# Fitting a helical minibinder to a DUF5615 protein

The site on this target, a DUF5615 domain-containing protein from Terriglobia, posed a problem of mixed chemistry. Nonpolar side chains from a helix and neighbouring strands lay among lysines, arginines and an aspartate, so an 80-residue minibinder had to cover greasy surface while accommodating charge. Nothing was tested at the bench: all structures and effects on binding were computed.

Target sequence: MIRFLADANFNFSIVKGCRHREPAMDFLSANEAGLDGIPDPDVLAIASDENRILVTHGIKTMPQHFGDFLMTVRSCPGVFLVSQDEAIAVVVDELVLIWAASDAQEWENRIVKLPRL

Starting binder: MSIKEIIKAYLDQNGNPQEVFNKGFKFIQEIIEEMDDDDDDDDDDDDDDEDYDDDDDEFIELFQIIIDVILEYLSSRQPP

Predicted complex (target, then binder):
């Protein structure tokens, strides 16, 4: 099953919405894990070590970090980019759909802006 | 010439994936800025606010092409 990590700046209401809709979903929040203030590359490395797709609002900055990570590690579970302007319910619907309807390997080495559907 | 072919040419010449990635990233930013229409865009009435988000979508799609080409290169380990 797909596992997620929300970075520290990610809207926690989205994490709560996903957990409410699907209590079985493994959605880790960096804020809850005490990973505040960790640089973006280190958060990406943590997500990769735990085999989690990183979910972030860093649309402008994360692509560079993702590419840098792949140059050395060559594998990443994936990154989902979410605009801060997106409605929470729309993003929750999409994340639940992705979790329920896709396999983790479909997102390996992908960086994707949501919503797509 | 396609972006994929440009990236492959840089990899064939340089063999440094990090440098090619950095240049490819900058190149995509420049292409997207050149896709802005003519003249001084001086008002908001011609643009809707979603145009900036649409640029982000195209940027990410082009960026993924760079990643795919570089990962293929790294997997093959072909010397120049």
């Amino acid at each position: 099953m797909i596992r997620f990590l929300a970075d520290a700046n990610f809207n926690f209401s989205i994490v709560k919405g996903c957990r409410h809709r699907e209590p079985a979903m493994d959605f880790l929040s960096a804020n809850e894990a005490g990973l505040d203030g960790i640089p973006d590359p280190d958060v990406l490395a943590i997500a990769s070590d735990e085999n989690r797709i990183l979910v972030t609002h860093g649309i402008k900055t994360m692509p560079q970090h993702f590419g840098d990570f792949l140059m050395t590690v060559r594998s990443c579970p994936g990154v989902f980019l979410v605009s801060q302007d997106e409605a929470i319910a729309v993003v929750v619907d999409e994340l639940v759909l992705i979790w329920a309807a896709s396999d983790a390997q479909e997102w390996e080495n992908r960086i994707v802006k949501l919503p797509r559907l | 010439m396609s972006i994929k072919e440009i990236i492959k040419a840089y990899l064939d010449q340089n063999g440094n994936p990090q440098e090619v990635f950095n240049k490819g990233f900058k190149f995509i930013q420049e292409i997207i800025e050149e896709m802005d229409d003519d003249d001084d865009d001086d008002d908001d009435d011609d643009d809707d606010d979603e145009d900036y988000d649409d640029d982000d979508d195209e940027f990410i799609e082009l960026f993924q092409i760079i990643i795919d080409v570089i990962l293929e290169y790294l997997s093959s380990r072909q010397p120049p």

The binder's helix 2 lay against the target helix spanning Pro63 to Met71. Its helix 4 ran from the target's Lys60 and Lys113, past Ile111, to Arg74. Each variant was made from the running best and compared with it.

## Along helix 4

The first variant combined D56Y, D68P and L74A. The binder's Asp56 had formed a salt bridge with target Lys60 and rested against Ile59 and Lys113, while its Asp68 paired with target Arg110. Its Leu74 had touched target Arg74 and hydrogen-bonded to it through the backbone. When it came to these swaps, predicted binding got far worse. The complex could not be placed reliably. Removing the acidic partners and putting proline inside a helix were both plausible causes.

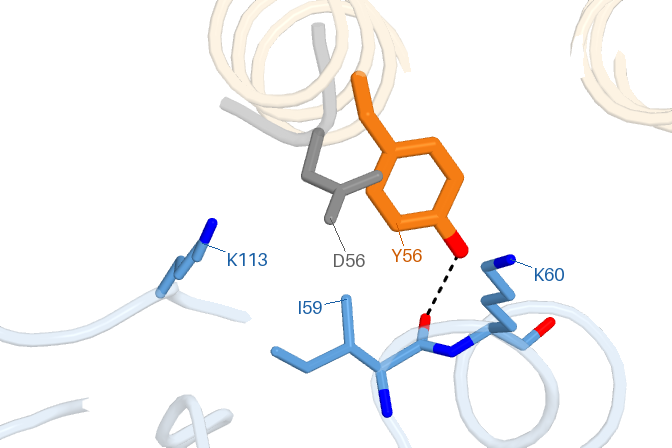
D56Y beside target Ile59, Lys60 and Lys113, with the old side chain gray, the new one orange and target residues blue. Here and below, any dashes link polar atoms that lie close in one sampled model; the text follows the consensus of the predictions, so the two can differ.

A single change was then made to the starting binder: L74V, at the residue that met target Arg74. The computed outcome was a large improvement, and this became the running best. Val74 still leaned on Arg74, though the backbone hydrogen bond disappeared, as did binder Asn22's bond to target Gln64 and binder Ile67's contact with target Phe66. A compact branched side chain may have suited this edge, but the contacts did not explain the gain.

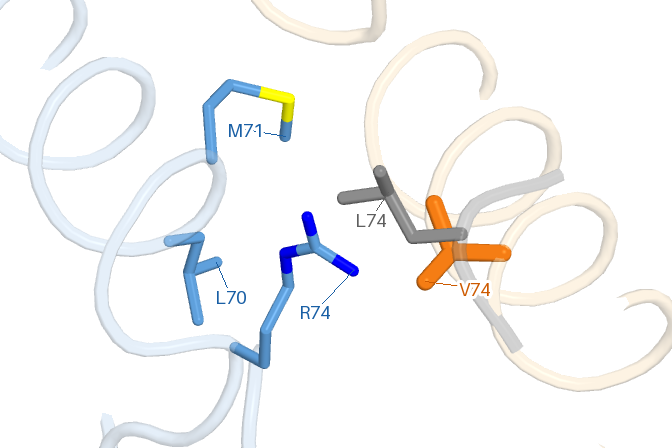
L74V with target Leu70, Met71 and Arg74.

## The outer surface and the nonpolar patch

E30S, D36E and D51L replaced acidic binder residues that had no lasting contact with the target. Given these swaps, predicted binding stayed about level. The replacements made no steady contact either, which probably explained the indifference, and they were not kept.

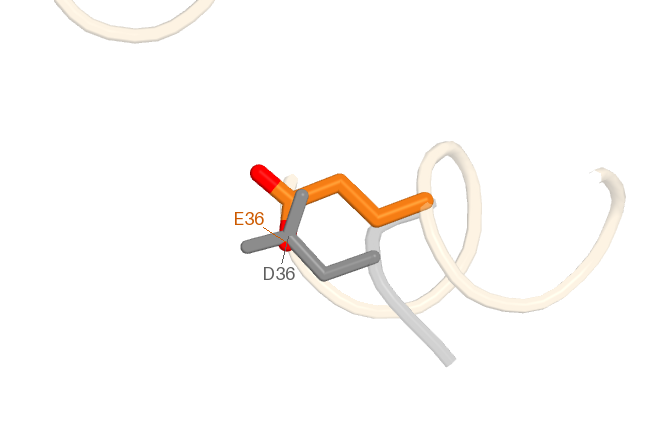
D36E, with no target residue near enough to draw.

F25M, L71R and V74Y came together. Binder Phe25 had covered target Pro63 and Gln64, binder Leu71 had met target Leu70, Arg74 and Asn109, and binder Val74 had touched target Arg74. Under these swaps, modelled binding was far worse. On the target, Met25 retained only Gln64 and Arg71 only Asn109, while Tyr74 reached Met71 as well as Arg74. Binder Ile60 lost target Ile111. Thinner nonpolar packing and a positive charge near target Arg74 may both have cost something.

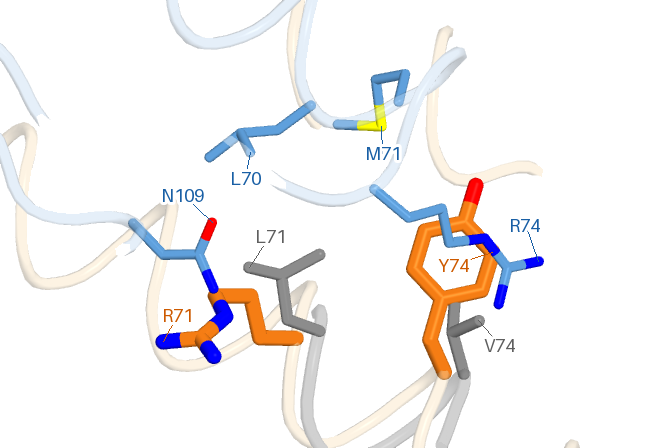
L71R and V74Y with target Leu70, Met71, Arg74 and Asn109.

The next variant carried D37K, D54K and F63V. Neither aspartate had engaged the target, whereas binder Phe63 had lain against target Pro63, Phe66 and Ile111. The model suggested that these swaps enhanced recognition, and all three entered the running best. Val63 touched only target Pro63, but binder Ile67 gained target Phe66 and Gly67, and binder Ile60 gained target Lys113. The smaller residue may have let helix 4 settle closer. The lysines, though out of contact, could also have helped by easing repulsion within this very acidic binder.

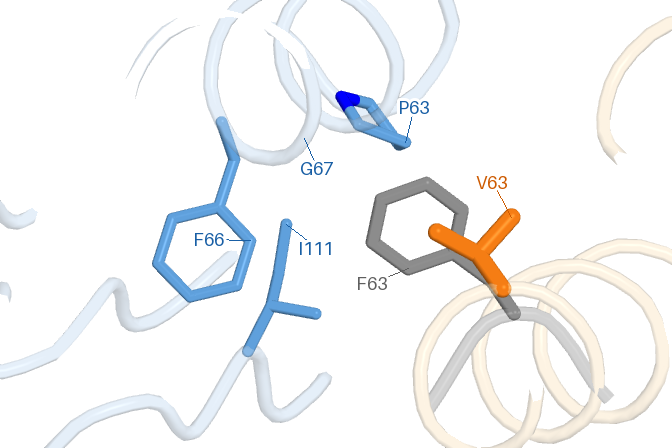
F63V with target Pro63, Phe66, Gly67 and Ile111.

## Charged borders and the aromatic contacts

D49K, Y52W and D68R followed. In the binder, Asp49 had been clear of the target, Tyr52 had rested on target Lys60, and Asp68 had paired with target Arg110. With these swaps, predicted binding got worse. None of the new residues held a steady contact. Binder Ile60 traded target Lys113 for Pro63, which binder Val63 lost. Turning a salt bridge into arginine facing arginine was a likely liability, although it was not tested alone.

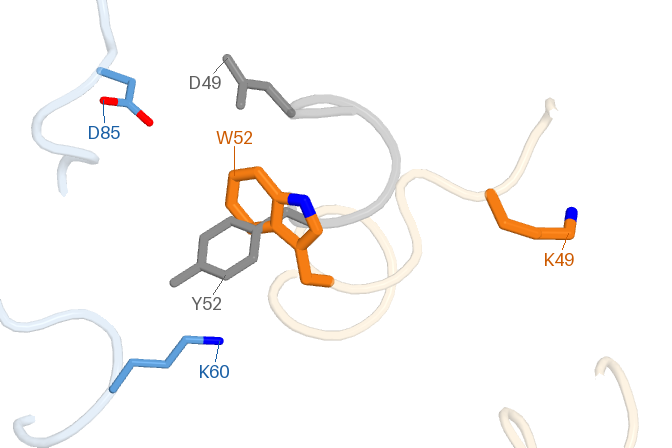
Y52W and D49K with target Lys60 and Asp85.

Another set of changes was made: S2T, F21W and D57S. Binder Ser2 had made no steady contact, Phe21 had covered target Gln64, Gly67 and Met71, and Asp57 had bridged to target Lys113. The computed outcome was essentially no change, so the running best stood. Trp21 kept the phenylalanine's contacts and added a hydrogen bond to target Asp68. Ser57 only grazed target Lys113, and binder Asp68 lost its bridge to target Arg110. Gains and losses may have cancelled, or these bridges may have mattered little.

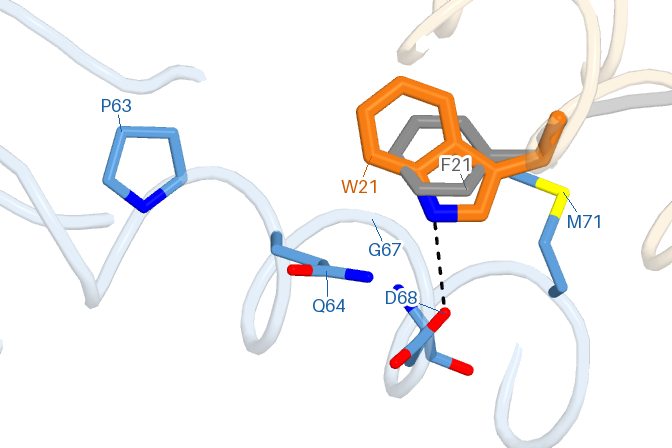
F21W with target Pro63, Gln64, Gly67, Asp68 and Met71.

D49H, F59W and L71W were tried together. Binder Asp49 had stood apart from the target, Phe59 had touched target Pro63, and Leu71 had met target Leu70, Arg74 and Asn109. Given these swaps, predicted binding dropped steeply. His49 stayed out of contact, while Trp59 spread onto target Ile59 and Lys60, and Trp71 onto target Val73 and Ser75. Meanwhile, binder Ile60, Val63 and Ile67 lost target Ile111, Pro63 and Gly67, respectively. The bulky rings may have propped the helix away from its central contacts.

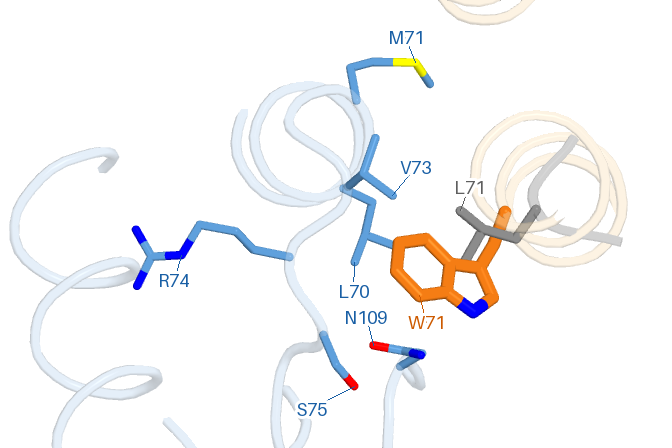
L71W with target Leu70, Met71, Val73, Arg74, Ser75 and Asn109.

## Helix 2 and its neighbours

The next swaps were Q18H, F21M and D53E. Binder Gln18 had hydrogen-bonded to target Asp68 and touched Met71, binder Phe21 had lain across target Gln64, Gly67 and Met71, and binder Asp53 had brushed target Lys113. Under these swaps, modelled binding was much worse. His18 kept target Met71 without the hydrogen bond, Met21 shifted from target Gln64 to Asp68, and Glu53 approached the like-charged target Glu86. Each could have contributed. In particular, a flexible methionine may have covered the flat surface at target Gly67 less well than a ring.

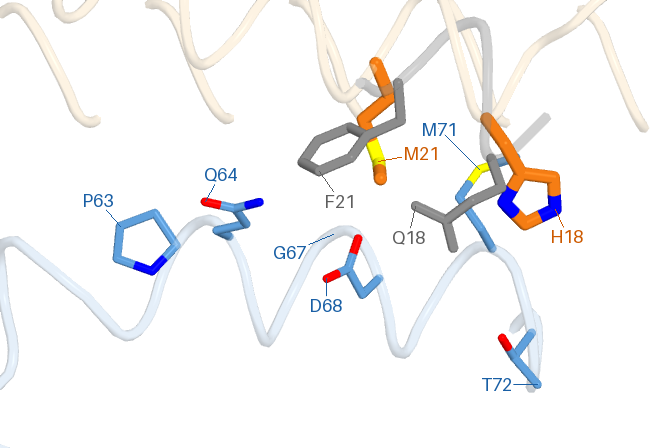
F21M and Q18H with target Pro63, Gln64, Gly67, Asp68, Met71 and Thr72.

F25G, D57E and I70Y altered binder residues that had met, respectively, target Pro63 and Gln64, target Lys113, and target Met71. The model suggested that these swaps strongly hindered recognition. Glu57 preserved the salt bridge, and Tyr70 kept target Met71 while hydrogen-bonding to its backbone. Gly25, however, made no steady contact. Binder Gln18 also lost its bond to target Asp68, and binder Leu71 left target Leu70. Glycine was the likeliest culprit, since it removed a ring and tends to loosen helices.

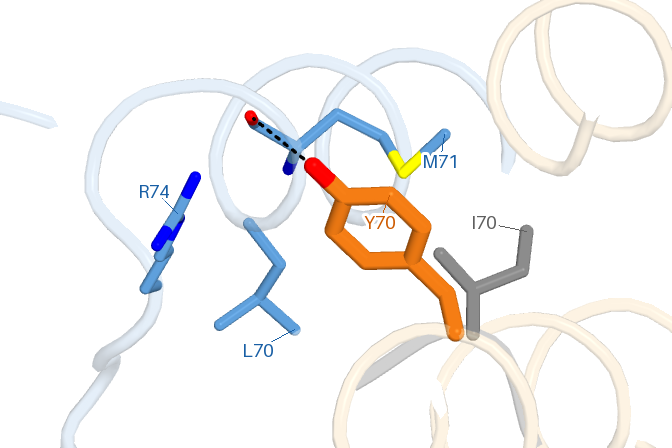
I70Y with target Leu70, Met71 and Arg74.

E19V, I32F and D39V changed binder positions with no steady target contact. For this variant, predicted binding got better, and all three swaps joined the running best. The new residues did not engage the target either, while binder Phe59 lost target Pro63 and binder Leu71 loosened from target Arg74. The contacts offered no explanation, though an effect on the binder's own fold or charge was possible.

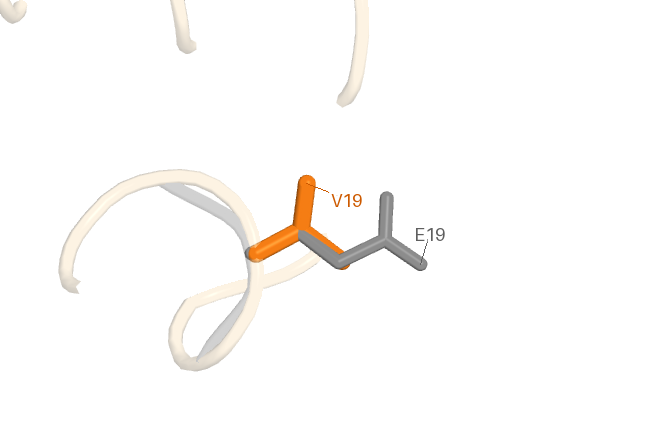
E19V, with no target residue close enough to show.

## Around target Met71 and the binder's acidic stretch

The binder next received P17K, I70L and L71F. Its Pro17 and Ile70 had both touched target Met71, and its Leu71 now only skimmed target Leu70, Met71, Arg74 and Asn109. The computed outcome was a large decline. Leu70 of the binder kept target Met71, and Phe71 pressed on target Leu70, Met71 and Arg74, but Lys17 sat near the positive Arg74. Among other shifts, binder Ile67 lost target Gly67 and Met71. Charge repulsion, displacement by the ring, or both could have been responsible.

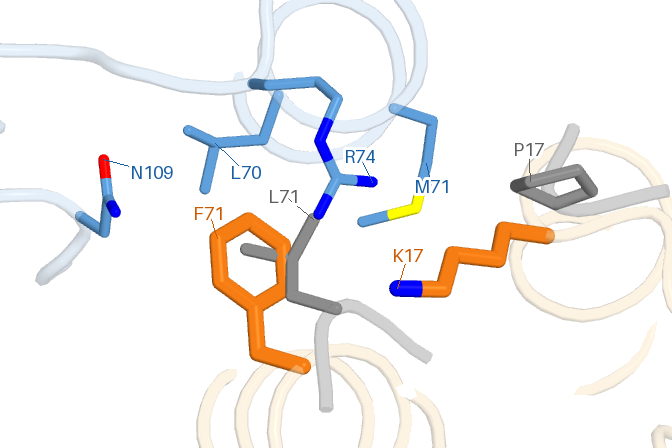
L71F and P17K with target Leu70, Met71, Arg74 and Asn109.

D47L alone replaced an aspartate in the binder's helix 3 that had no lasting target contact. Given this swap, predicted binding stayed level, and it was not carried forward. Leu47 also remained off the interface, and binder Leu71's renewed contact with target Arg74 brought no evident benefit.

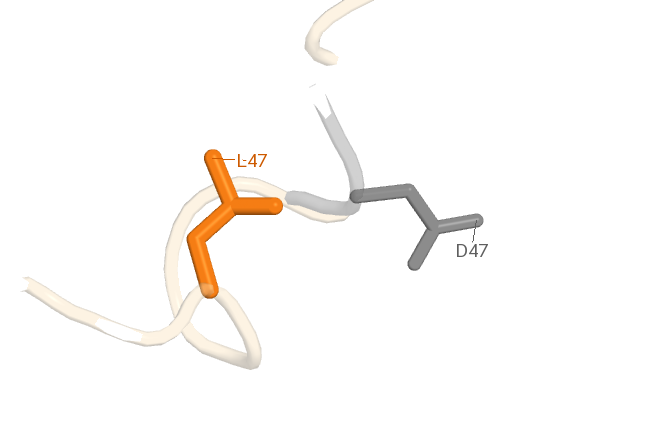
D47L, with the old binder laid onto the new pose and no target residue near enough to draw.

D36E returned by itself, again at a binder position out of touch with the target. Under this swap, modelled binding was essentially unaffected, and the running best remained. Binder Leu71 regained target Arg74, while binder Tyr52 stopped resting on target Lys60. A slightly longer acid away from the site presumably changed little.

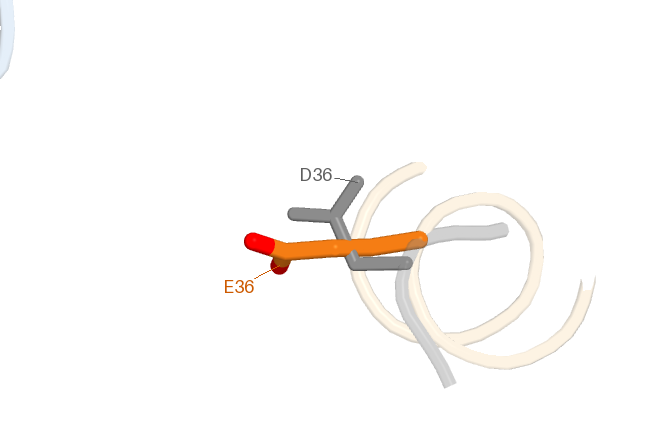
D36E, without any target residue in drawing range.

## The two ends of helix 4

L71Y changed only the binder leucine that lightly touched target Leu70, Met71, Arg74 and Asn109. The model suggested that this swap greatly hindered recognition. Tyr71 merely brushed target Arg74 and Asn109, and binder Tyr52 lost its packing against target Lys60. Arginine, tryptophan and phenylalanine at binder position 71 had all appeared in much poorer variants, but here the position was isolated. The pattern implied limited room for anything larger than leucine.

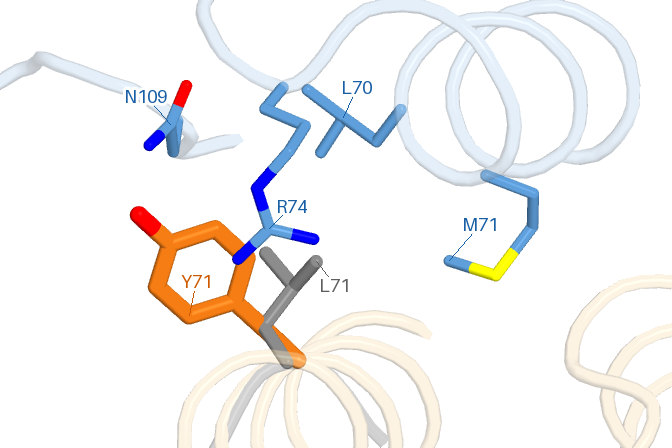
L71Y with target Leu70, Met71, Arg74 and Asn109.

Y52L replaced the binder tyrosine that both lay against and hydrogen-bonded to target Lys60. When it came to this swap, predicted binding stayed where it was, and it was not adopted. Leu52 made no steady contact, and binder Asp68's bridge to target Arg110 vanished too. Both interactions therefore seemed dispensable, perhaps because water competes well for such polar groups.

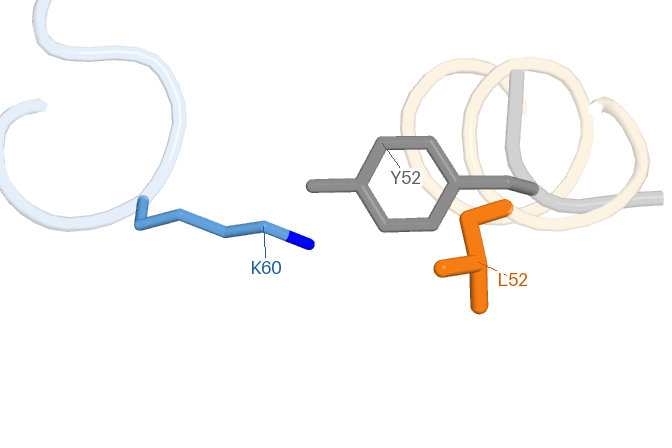
Y52L beside target Lys60.

F21R, Y52E and Q64M were made together. Binder Phe21 had covered target Gln64, Gly67 and Met71, and binder Tyr52 had held target Lys60. Binder Gln64 had hydrogen-bonded to the backbone of target Asn109 and Ile111 while resting on Arg110. The computed outcome was a steep decline. No dependable arrangement of the complex emerged. Because Tyr52 had just seemed expendable, suspicion fell mainly on the charge replacing the Phe21 ring and on methionine's inability to reproduce the glutamine's hydrogen bonds.

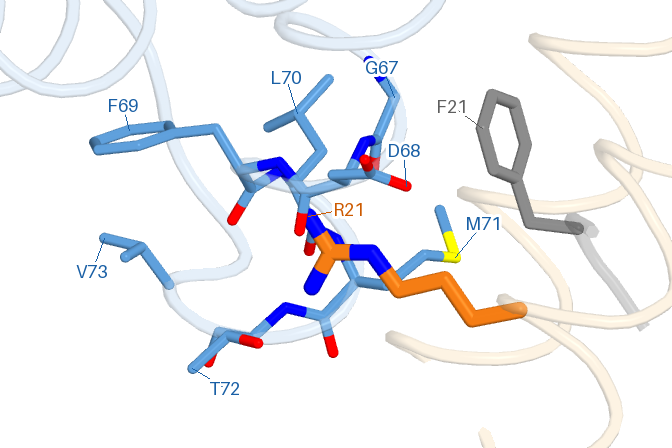
F21R laid onto the earlier design's pose, with target Gly67, Asp68, Phe69, Leu70, Met71, Thr72 and Val73.

## What the target wanted from a binder

The overall best carried E19V, I32F, D37K, D39V, D54K, F63V and L74V. It was predicted to bind far better than the start, with a confidently modelled interface.

Final binder: MSIKEIIKAYLDQNGNPQVVFNKGFKFIQEIFEEMDKDVDDDDDDDDDDEDYDKDDDEFIELVQIIIDVILEYVSSRQPP

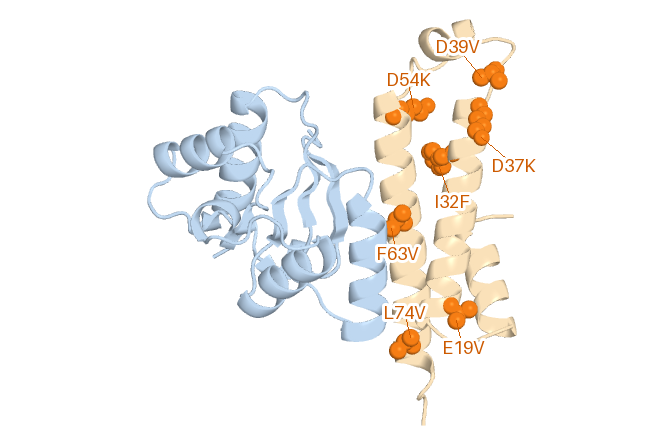
The final complex, with the target pale blue, the binder pale orange and side chains that differ from the start as orange spheres.

The predictions favored compact aliphatic side chains along the binder's helix 4: Ile60 against target Leu81 and Ile111, Val63 against target Pro63, Ile67 across target Phe66 to Met71, and Ile70 against target Met71. The firmest evidence, from single swaps, favored valine over leucine at binder position 74 and leucine over tyrosine at 71.

On helix 2, the predictions favored rings at binder positions 21 and 25 to cover the target helix, with tryptophan apparently tolerated at 21. The best design also kept binder Gln18 bonded to target Asp68, binder Gln64 bonded to the target backbone, and binder Asp56, Asp57 and Asp68 facing target Lys60, Lys113 and Arg110. These preferences were less certain, since none was tested alone and the latter two bridges could lapse without a net predicted cost. Binder Tyr52 appeared optional.

The predictions argued against bulk at binder position 71 and, more tentatively, against positive charges near target Arg74 or Arg110 and proline or glycine within the contacting helices. Extra contacts at one swapped residue did not ensure better predicted binding, especially when the middle of helix 4 lost its own.